A phenylalanine on one strand of the target sits against the nanobody's CDR3 loop, which gathers a proline and aromatic rings around it. The target is a cupin 2 conserved barrel domain-containing protein from Streptomyces mangrovisoli.

Target sequence: MPKVSKLTASRVQQFGPVTDRREDMDGYTVEFVSFAADADLDGPLQALPGGQCPCPHWGYVFAGHVRFVFDDHEEVYETGDAFYTPPGHRPYVDAGTELLQFSPTEQLAELEQAIAKWMSQQQDG

Starting nanobody: QVQLVETGGGLVQAGGSLRLSCAASGSTSSIYAMGWFRQAPGKEREFVATIYLVDDVTYYADSVKGRFTISRDNGKNMVYLQMHSLKPEDTAIYYCAARPLFLFYYRGEYDYWGQGTQVTVSS

Predicted starting complex, target first:
């Protein structure tokens, strides 16, 4: 796949107010994410030591506002920004945000697997 | 983008056994748990069993513990419900369901559902 667009992504998932459209491309997972409501990772990040996301992201904000919180500062990205988010962050995304991000596929999969294992131990089933 | 198809339902006498199968297709890579629910006529849908695909941890409703076993085929996106010692009160439509994982929306809802398969246990 030399390119992907929102309408051509092979994996499309609707998670309540959030739509994720993704494609794996040359070791990176490309995601177009639409947020109809405010979102964060505070819950899932409990699965990780330190409560922080270890996966770096490179991206672009088509519309809206996202705040990445680090140990000693925060970065706010908004409509028209291209960004790099290094490991060690906690994201907070405002409703109405539309973004693109690239994440290393292996690191993203490891993160998701760790969260899934933590969830299996919560017996919420 | 995920389709679930149940098979294996039917009519069985009390004390008998059945094995239900659920085939998942489509965008299955994000599915982290699959389960079985059932609905008897005039009643609410109830939980039966769940399996977590990352580590094969399982959970059962108290009413089926020791009689039903959920399992899966690692390579085929197949989940099974082996039912033994069936009782008339097990009569219901059995639904396969799947829980996707998405980091920004981790709430524990089953978002994908099959059409169901009828299990009828005669006395």
């Amino acid at each position: 796949m030399p390119k992907v667009s929102k309408l051509t992504a092979s994996r499309v998932q609707q998670f309540g107010p959030v739509t994720d459209r993704r494609e794996d491309m040359d070791g990176y997972t490309v995601e177009f994410v639409s947020f109809a409501a405010d979102a964060d990772l505070d819950g899932p990040l409990q699965a990780l030591p330190g409560g922080q996301c270890p996966c770096p992201h490179w991206g672009y904000v088509f519309a809206g506002h996202v705040r990445f919180v680090f140990d000693d500062h925060e970065e706010v990205y908004e409509t028209g920004d291209a960004f790099y988010t290094p490991p060690g962050h906690r994201p907070y995304v405002d409703a109405g945000t539309e973004l693109l991000q690239f994440s290393p596929t292996e690191q993203l999969a490891e993160l998701e697997q760790a969260i899934a294992k933590w969830m299996s131990q919560q017996q919420d089933g | 983008q995920v389709q679930l198809v149940e098979t294996g339902g039917g009519l069985v006498q009390a004390g008998g056994s059945l094995r239900l199968s659920c085939a998942a297709s489509g965008s299955t890579s994000s599915i982290y748990a699959m389960g079985w629910f059932r609905q008897a006529p005039g009643k609410e849908r109830e939980f039966v069993a769940t399996i977590y695909l990352v580590d094969d941890v399982t959970y059962y409703a108290d009413s089926v513990k020791g009689r039903f076993t959920i399992s899966r085929d690692n390579g085929k996106n197949m989940v099974y419900l082996q039912m033994h010692s069936l009782k008339p009160e097990d009569t219901a439509i059995y639904y396969c369901a799947a829980r996707p994982l998405f980091l920004f929306y981790y709430r524990g809802e089953y978002d994908y559902w099959g059409q169901g398969t009828q299990v009828t246990v005669s006395s």

That phenylalanine is target Phe15. Numbering runs sequentially along each chain and follows no antibody scheme. Every structure and every effect on binding here is a computational prediction, with nothing measured.

## Round 1: Phe104

When Phe104→Asp is applied, predicted binding weakens sharply. In the starting design this CDR3 ring occupies a largely hydrophobic pocket formed by target Phe35, Ala39, Asp40, Leu41, Pro91 and Val93. With aspartate, no reliable pose emerges, plausibly because it leaves the pocket underfilled and brings a like charge toward Asp40.

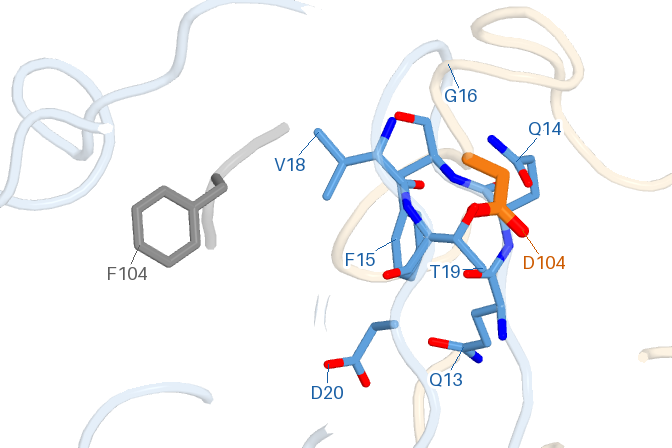
Phe104→Asp overlaid on the earlier pose, with the old side chain gray, the new one orange and target residues, including Phe15, Val18 and Asp20, blue. These views use one predicted model apiece and draw its polar contacts as dashes; the text counts only contacts that most of the models share.

## Round 2: Phe104

Modelling Phe104→Ile suggests much poorer binding. Isoleucine is hydrophobic, yet the binder again cannot be placed with confidence. The pocket seems to need the reach and flat face of a ring.

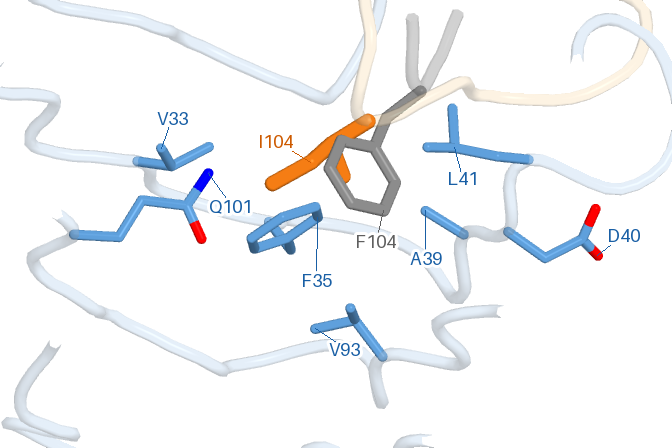
Phe104→Ile with target Phe35, Leu41 and Val93.

## Round 3: Tyr105

Tyr105→Asp on the binder brings predicted binding down. Tyrosine lies against target Phe15, Gly16 and Pro17, whereas aspartate keeps no consistent contact and the pose changes. A short carboxylate probably cannot cover this nonpolar patch.

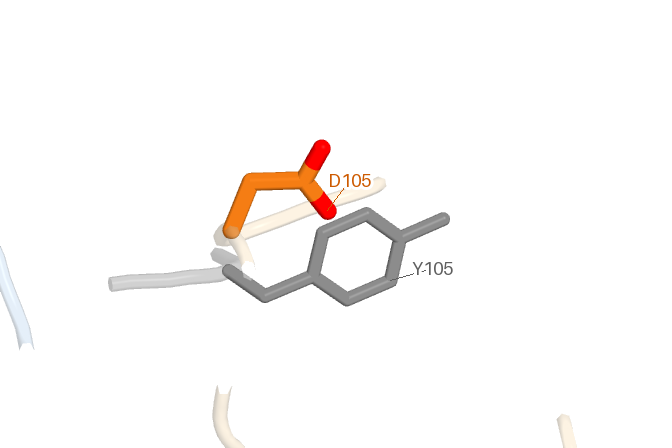
Tyr105→Asp, with the old binder overlaid on the new pose and no target residue near enough to draw.

## Round 4: Arg99, Leu101 and Phe102

Were the binder to take on Arg99→Ile, Leu101→Pro and Phe102→Leu, we would expect a large loss of binding. Arg99 forms a salt bridge with target Asp124, Leu101 meets helical Glu112 and Ala116, and Phe102 covers Phe15, Val18, Asp20 and Val33 on the target's strands. The variant has no dependable pose. The lost charge, constrained backbone and missing ring could each contribute.

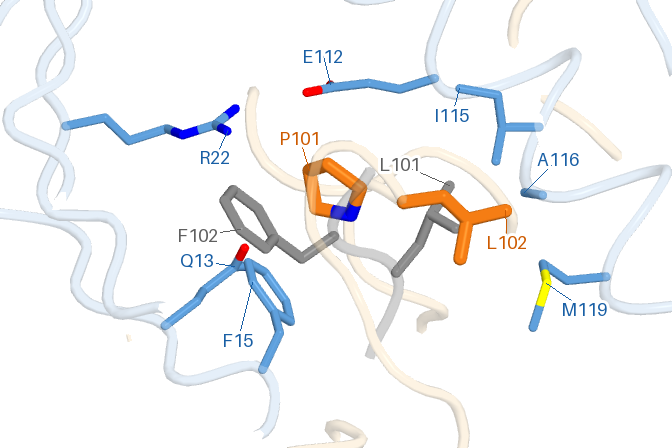
Phe102→Leu and Leu101→Pro with target Phe15, Glu112 and Ala116.

## Round 5: Arg99

Against the running best, Arg99→Glu is predicted to bind far more weakly. The positive partner of target Asp124 becomes negative, and the pose turns uncertain. Replacing attraction with repulsion is the likely cause.

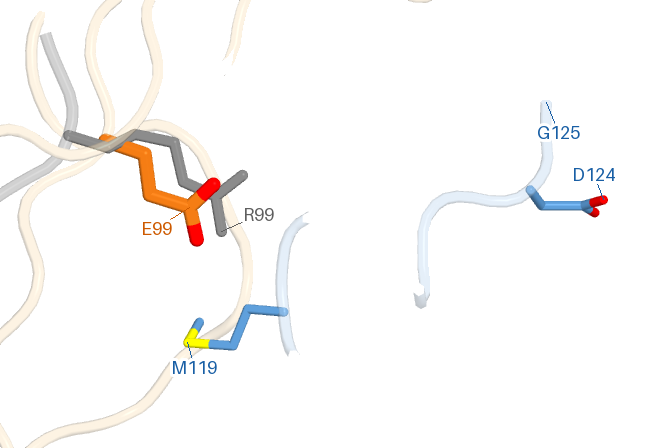
Arg99→Glu with target Met119, Asp124 and Gly125.

## Round 6: Val54, Tyr59 and Arg99

With Val54→Ile, Tyr59→Trp and Arg99→Gln applied, binding is expected to weaken greatly. In CDR2, Val54 rests on target Gln113, Ala116 and Lys117, while Tyr59 hydrogen-bonds to the target's Ser120 backbone and touches Gln123. No convincing pose remains. Losing Arg99 fits the earlier results, but the CDR2 swaps may also matter.

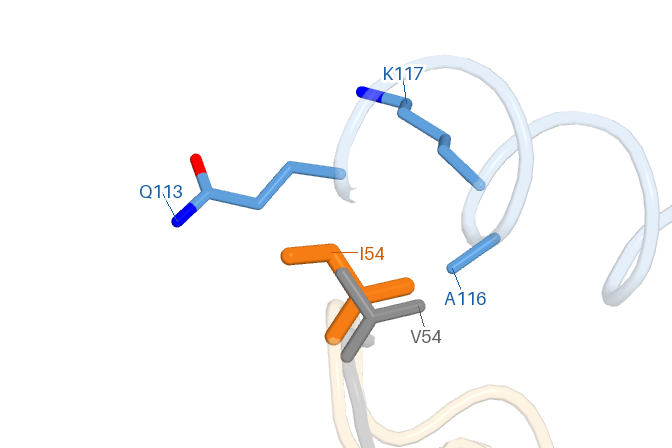
Val54→Ile with target Gln113, Ala116 and Lys117.

## Round 7: Ser29

Modelling Ser29→Arg suggests poorer binding. This CDR1 serine hydrogen-bonds to target Arg11. Arginine finds a salt bridge with target Asp24 but puts positive charge beside Arg11, and that repulsion, together with the lost hydrogen bond, apparently outweighs the gain.

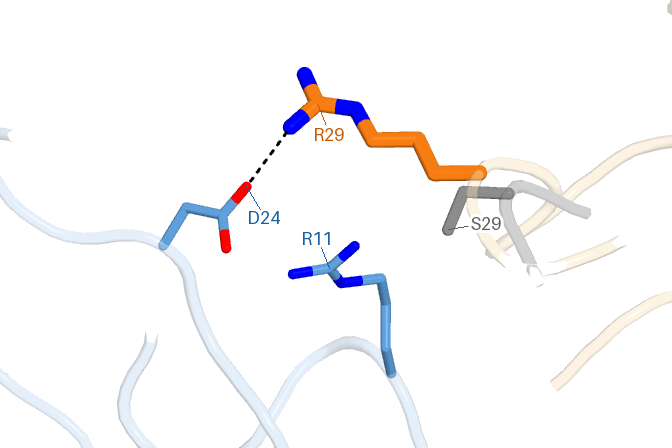
Ser29→Arg with target Arg11 and Asp24.

## Round 8: Phe104

Phe104→Trp on the binder brings predicted binding up, and this becomes the running best. The indole keeps the phenylalanine's pocket contacts and also reaches target Val18, suggesting a fuller fit.

Its neighbours adjust. Binder Leu101 gains target Met119, Phe102 gains target Gln13, and Leu103 trades target Leu111 and Glu112 for Pro44.

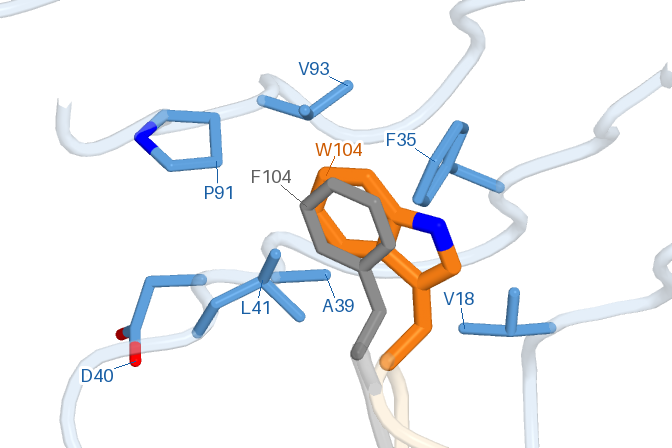
Phe104→Trp with target Val18, Phe35, Leu41, Pro91 and Val93.

## Round 9: Leu101, Phe102 and Tyr106

Were the binder to adopt Leu101→Gln, Phe102→Met and Tyr106→Ile, the predicted result would be a large loss of binding. Beforehand, Leu101 touches target Glu112 and Met119, Phe102 covers the patch around target Phe15, and Tyr106 meets target Gly43, Pro44 and Met119. Afterwards the placement is unreliable. Poorer hydrophobic packing is plausible, though no swap is isolated.

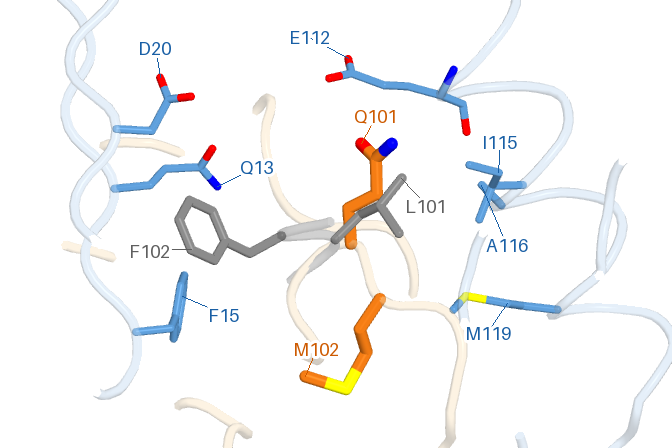
Leu101→Gln and Phe102→Met overlaid on the earlier pose, with target Phe15, Glu112 and Met119.

## Round 10: Tyr106 and Asp111

Against the running best, Tyr106→Trp with Asp111→Asn is computed to be stronger, and both carry forward. Tryptophan keeps the tyrosine's partners and adds target Ile115 and Trp118. Asparagine touches target Phe15 as aspartate does, but without the charge. Elsewhere, binder Val57 gains target Ser120 and Leu101 loses target Met119. Broader packing, a neutral neighbour for Phe15, or both could be responsible.

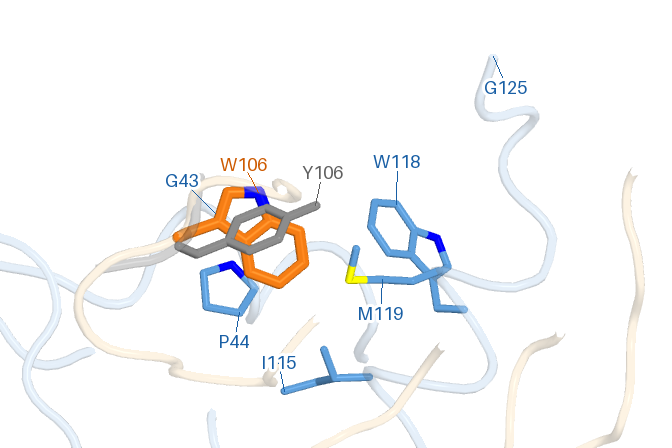
Tyr106→Trp with target Pro44, Ile115, Trp118 and Met119.

## Round 11: Val57, Pro100 and Trp106

When Val57→Ile, Pro100→Ile and Trp106→Leu are applied, predicted binding strengthens, giving a new running best. Ile57 only grazes target Ser120, Ile100 takes over proline's contact with target Phe15, and Leu106 retains just Met119 among tryptophan's partners. Binder Tyr59 gains target Asp124, while Tyr32 loses target Ala116 and Leu103 loses target Pro44. These mostly thinner contacts do not explain the improvement.

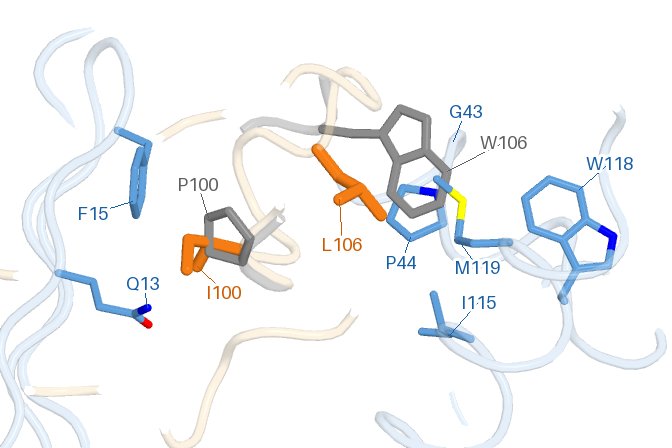
Trp106→Leu and Pro100→Ile with target Phe15, Pro44, Trp118 and Met119.

## Round 12: Tyr32, Ile57 and Tyr110

Modelling Tyr32→Leu, Ile57→Tyr and Tyr110→Ser suggests much poorer binding. Leu32 keeps target Met119 and adds Ala116, Tyr57 still just brushes target Ser120, and Ser110 exchanges a glancing contact with target Asp124 for packing against Phe15. Binder Asn111 loses Phe15, and Leu106 gains target Pro44. Nothing in these modest shifts clearly accounts for so large a drop.

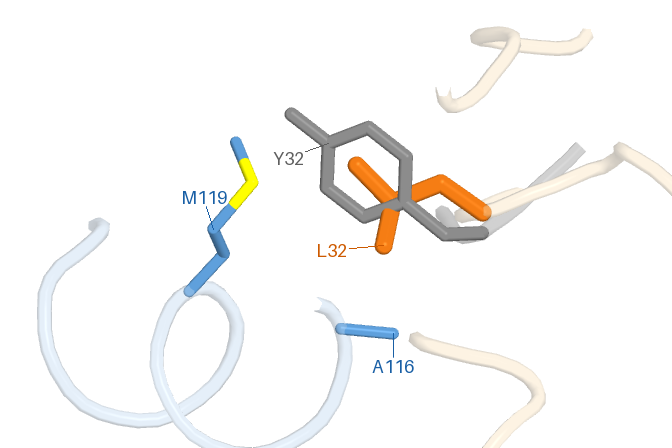
Tyr32→Leu with target Ala116 and Met119.

## Round 13: Trp104 and Tyr105

Trp104→Ile with Tyr105→Phe sends predicted binding far down. The pocket loses its indole, the ring beside target Phe15, Gly16 and Pro17 loses its hydroxyl, and no trustworthy pose results. Round 2 makes isoleucine the likelier cause, although Phe105 is untested alone.

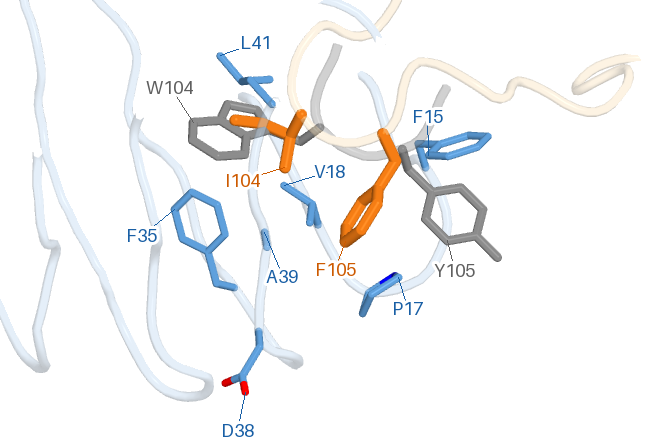
Trp104→Ile and Tyr105→Phe with target Phe15, Pro17, Phe35 and Leu41.

## Round 14: Phe102

Were the binder to take on Phe102→Gly, we would expect a severe loss of binding. The ring spans target Gln13, Phe15, Val18 and Asp20, and without it the pose is unresolved. It looks like another anchor, though glycine may also loosen the loop.

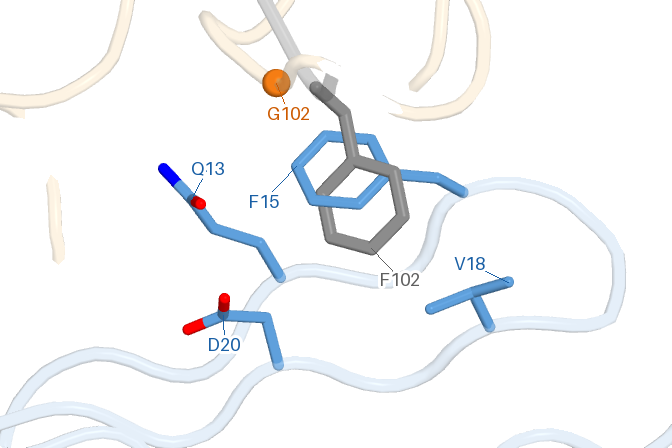
Phe102→Gly with target Gln13, Phe15, Val18 and Asp20.

## Round 15: Tyr52, Leu103 and Trp104

Against the running best, Tyr52→His, Leu103→Gly and Trp104→Phe together are predicted to be far weaker. Tyr52 lies against target Met119 and Ser120 and hydrogen-bonds to Asp124, Leu103 touches target Ile115, and Trp104 fills the pocket. The variant cannot be reliably placed. Since Phe104 supports a pose in the starting design, the other swaps probably contribute.

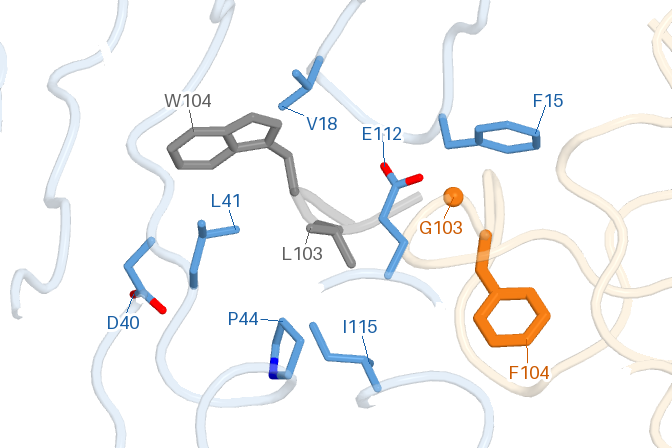
Trp104→Phe and Leu103→Gly overlaid on the earlier pose, with target Val18, Leu41 and Ile115.

## Round 16: Asn111

When Asn111→Ser is applied, binding is expected to weaken. Asparagine rests against target Phe15, which the shorter serine scarcely reaches. Binder Tyr52 also loses target Met119, while Leu106 gains target Pro44. Reduced cover of Phe15 may explain the decline.

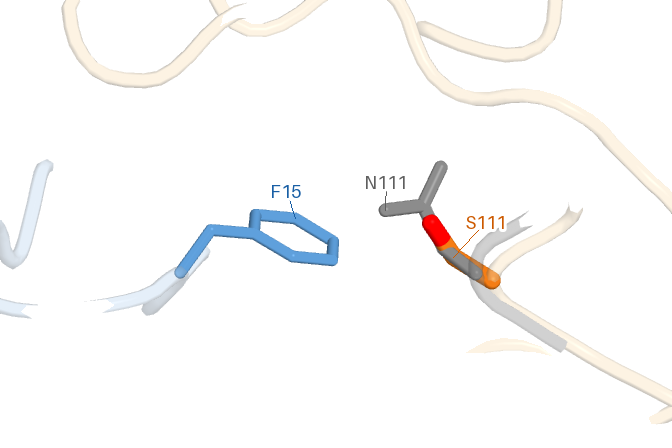
Asn111→Ser with target Phe15.

## The resulting design

The overall best is the round 11 design, which differs from the start by Val57→Ile, Pro100→Ile, Phe104→Trp, Tyr106→Leu and Asp111→Asn. It is predicted to bind far better than the start, with a confidently modelled interface.

Final sequence: QVQLVETGGGLVQAGGSLRLSCAASGSTSSIYAMGWFRQAPGKEREFVATIYLVDDITYYADSVKGRFTISRDNGKNMVYLQMHSLKPEDTAIYYCAARILFLWYLRGEYNYWGQGTQVTVSS

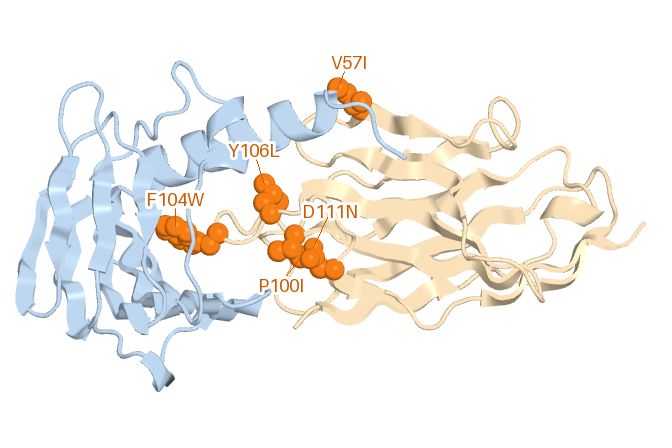
The final complex, with the target pale blue, the binder pale orange and side chains that differ from the start as orange spheres.

The predictions favor an interface built on CDR3 aromatics: tryptophan at binder position 104 for the hydrophobic pocket, with Phe102 and Tyr105 around target Phe15. Asparagine suits position 111 better than serine. Ile57, Ile100 and Leu106 are favored as a set, their separate contributions unknown.

At the target's C-terminal end, the models favor a positive Arg99 opposite Asp124. Binder Tyr52, Asp55 and Tyr59 supply nearby hydrogen bonds, though none is tested alone. The predictions argue against shrinking the aromatic anchors, placing acids at binder positions 99, 104 or 105, and putting positive charge at position 29 beside target Arg11.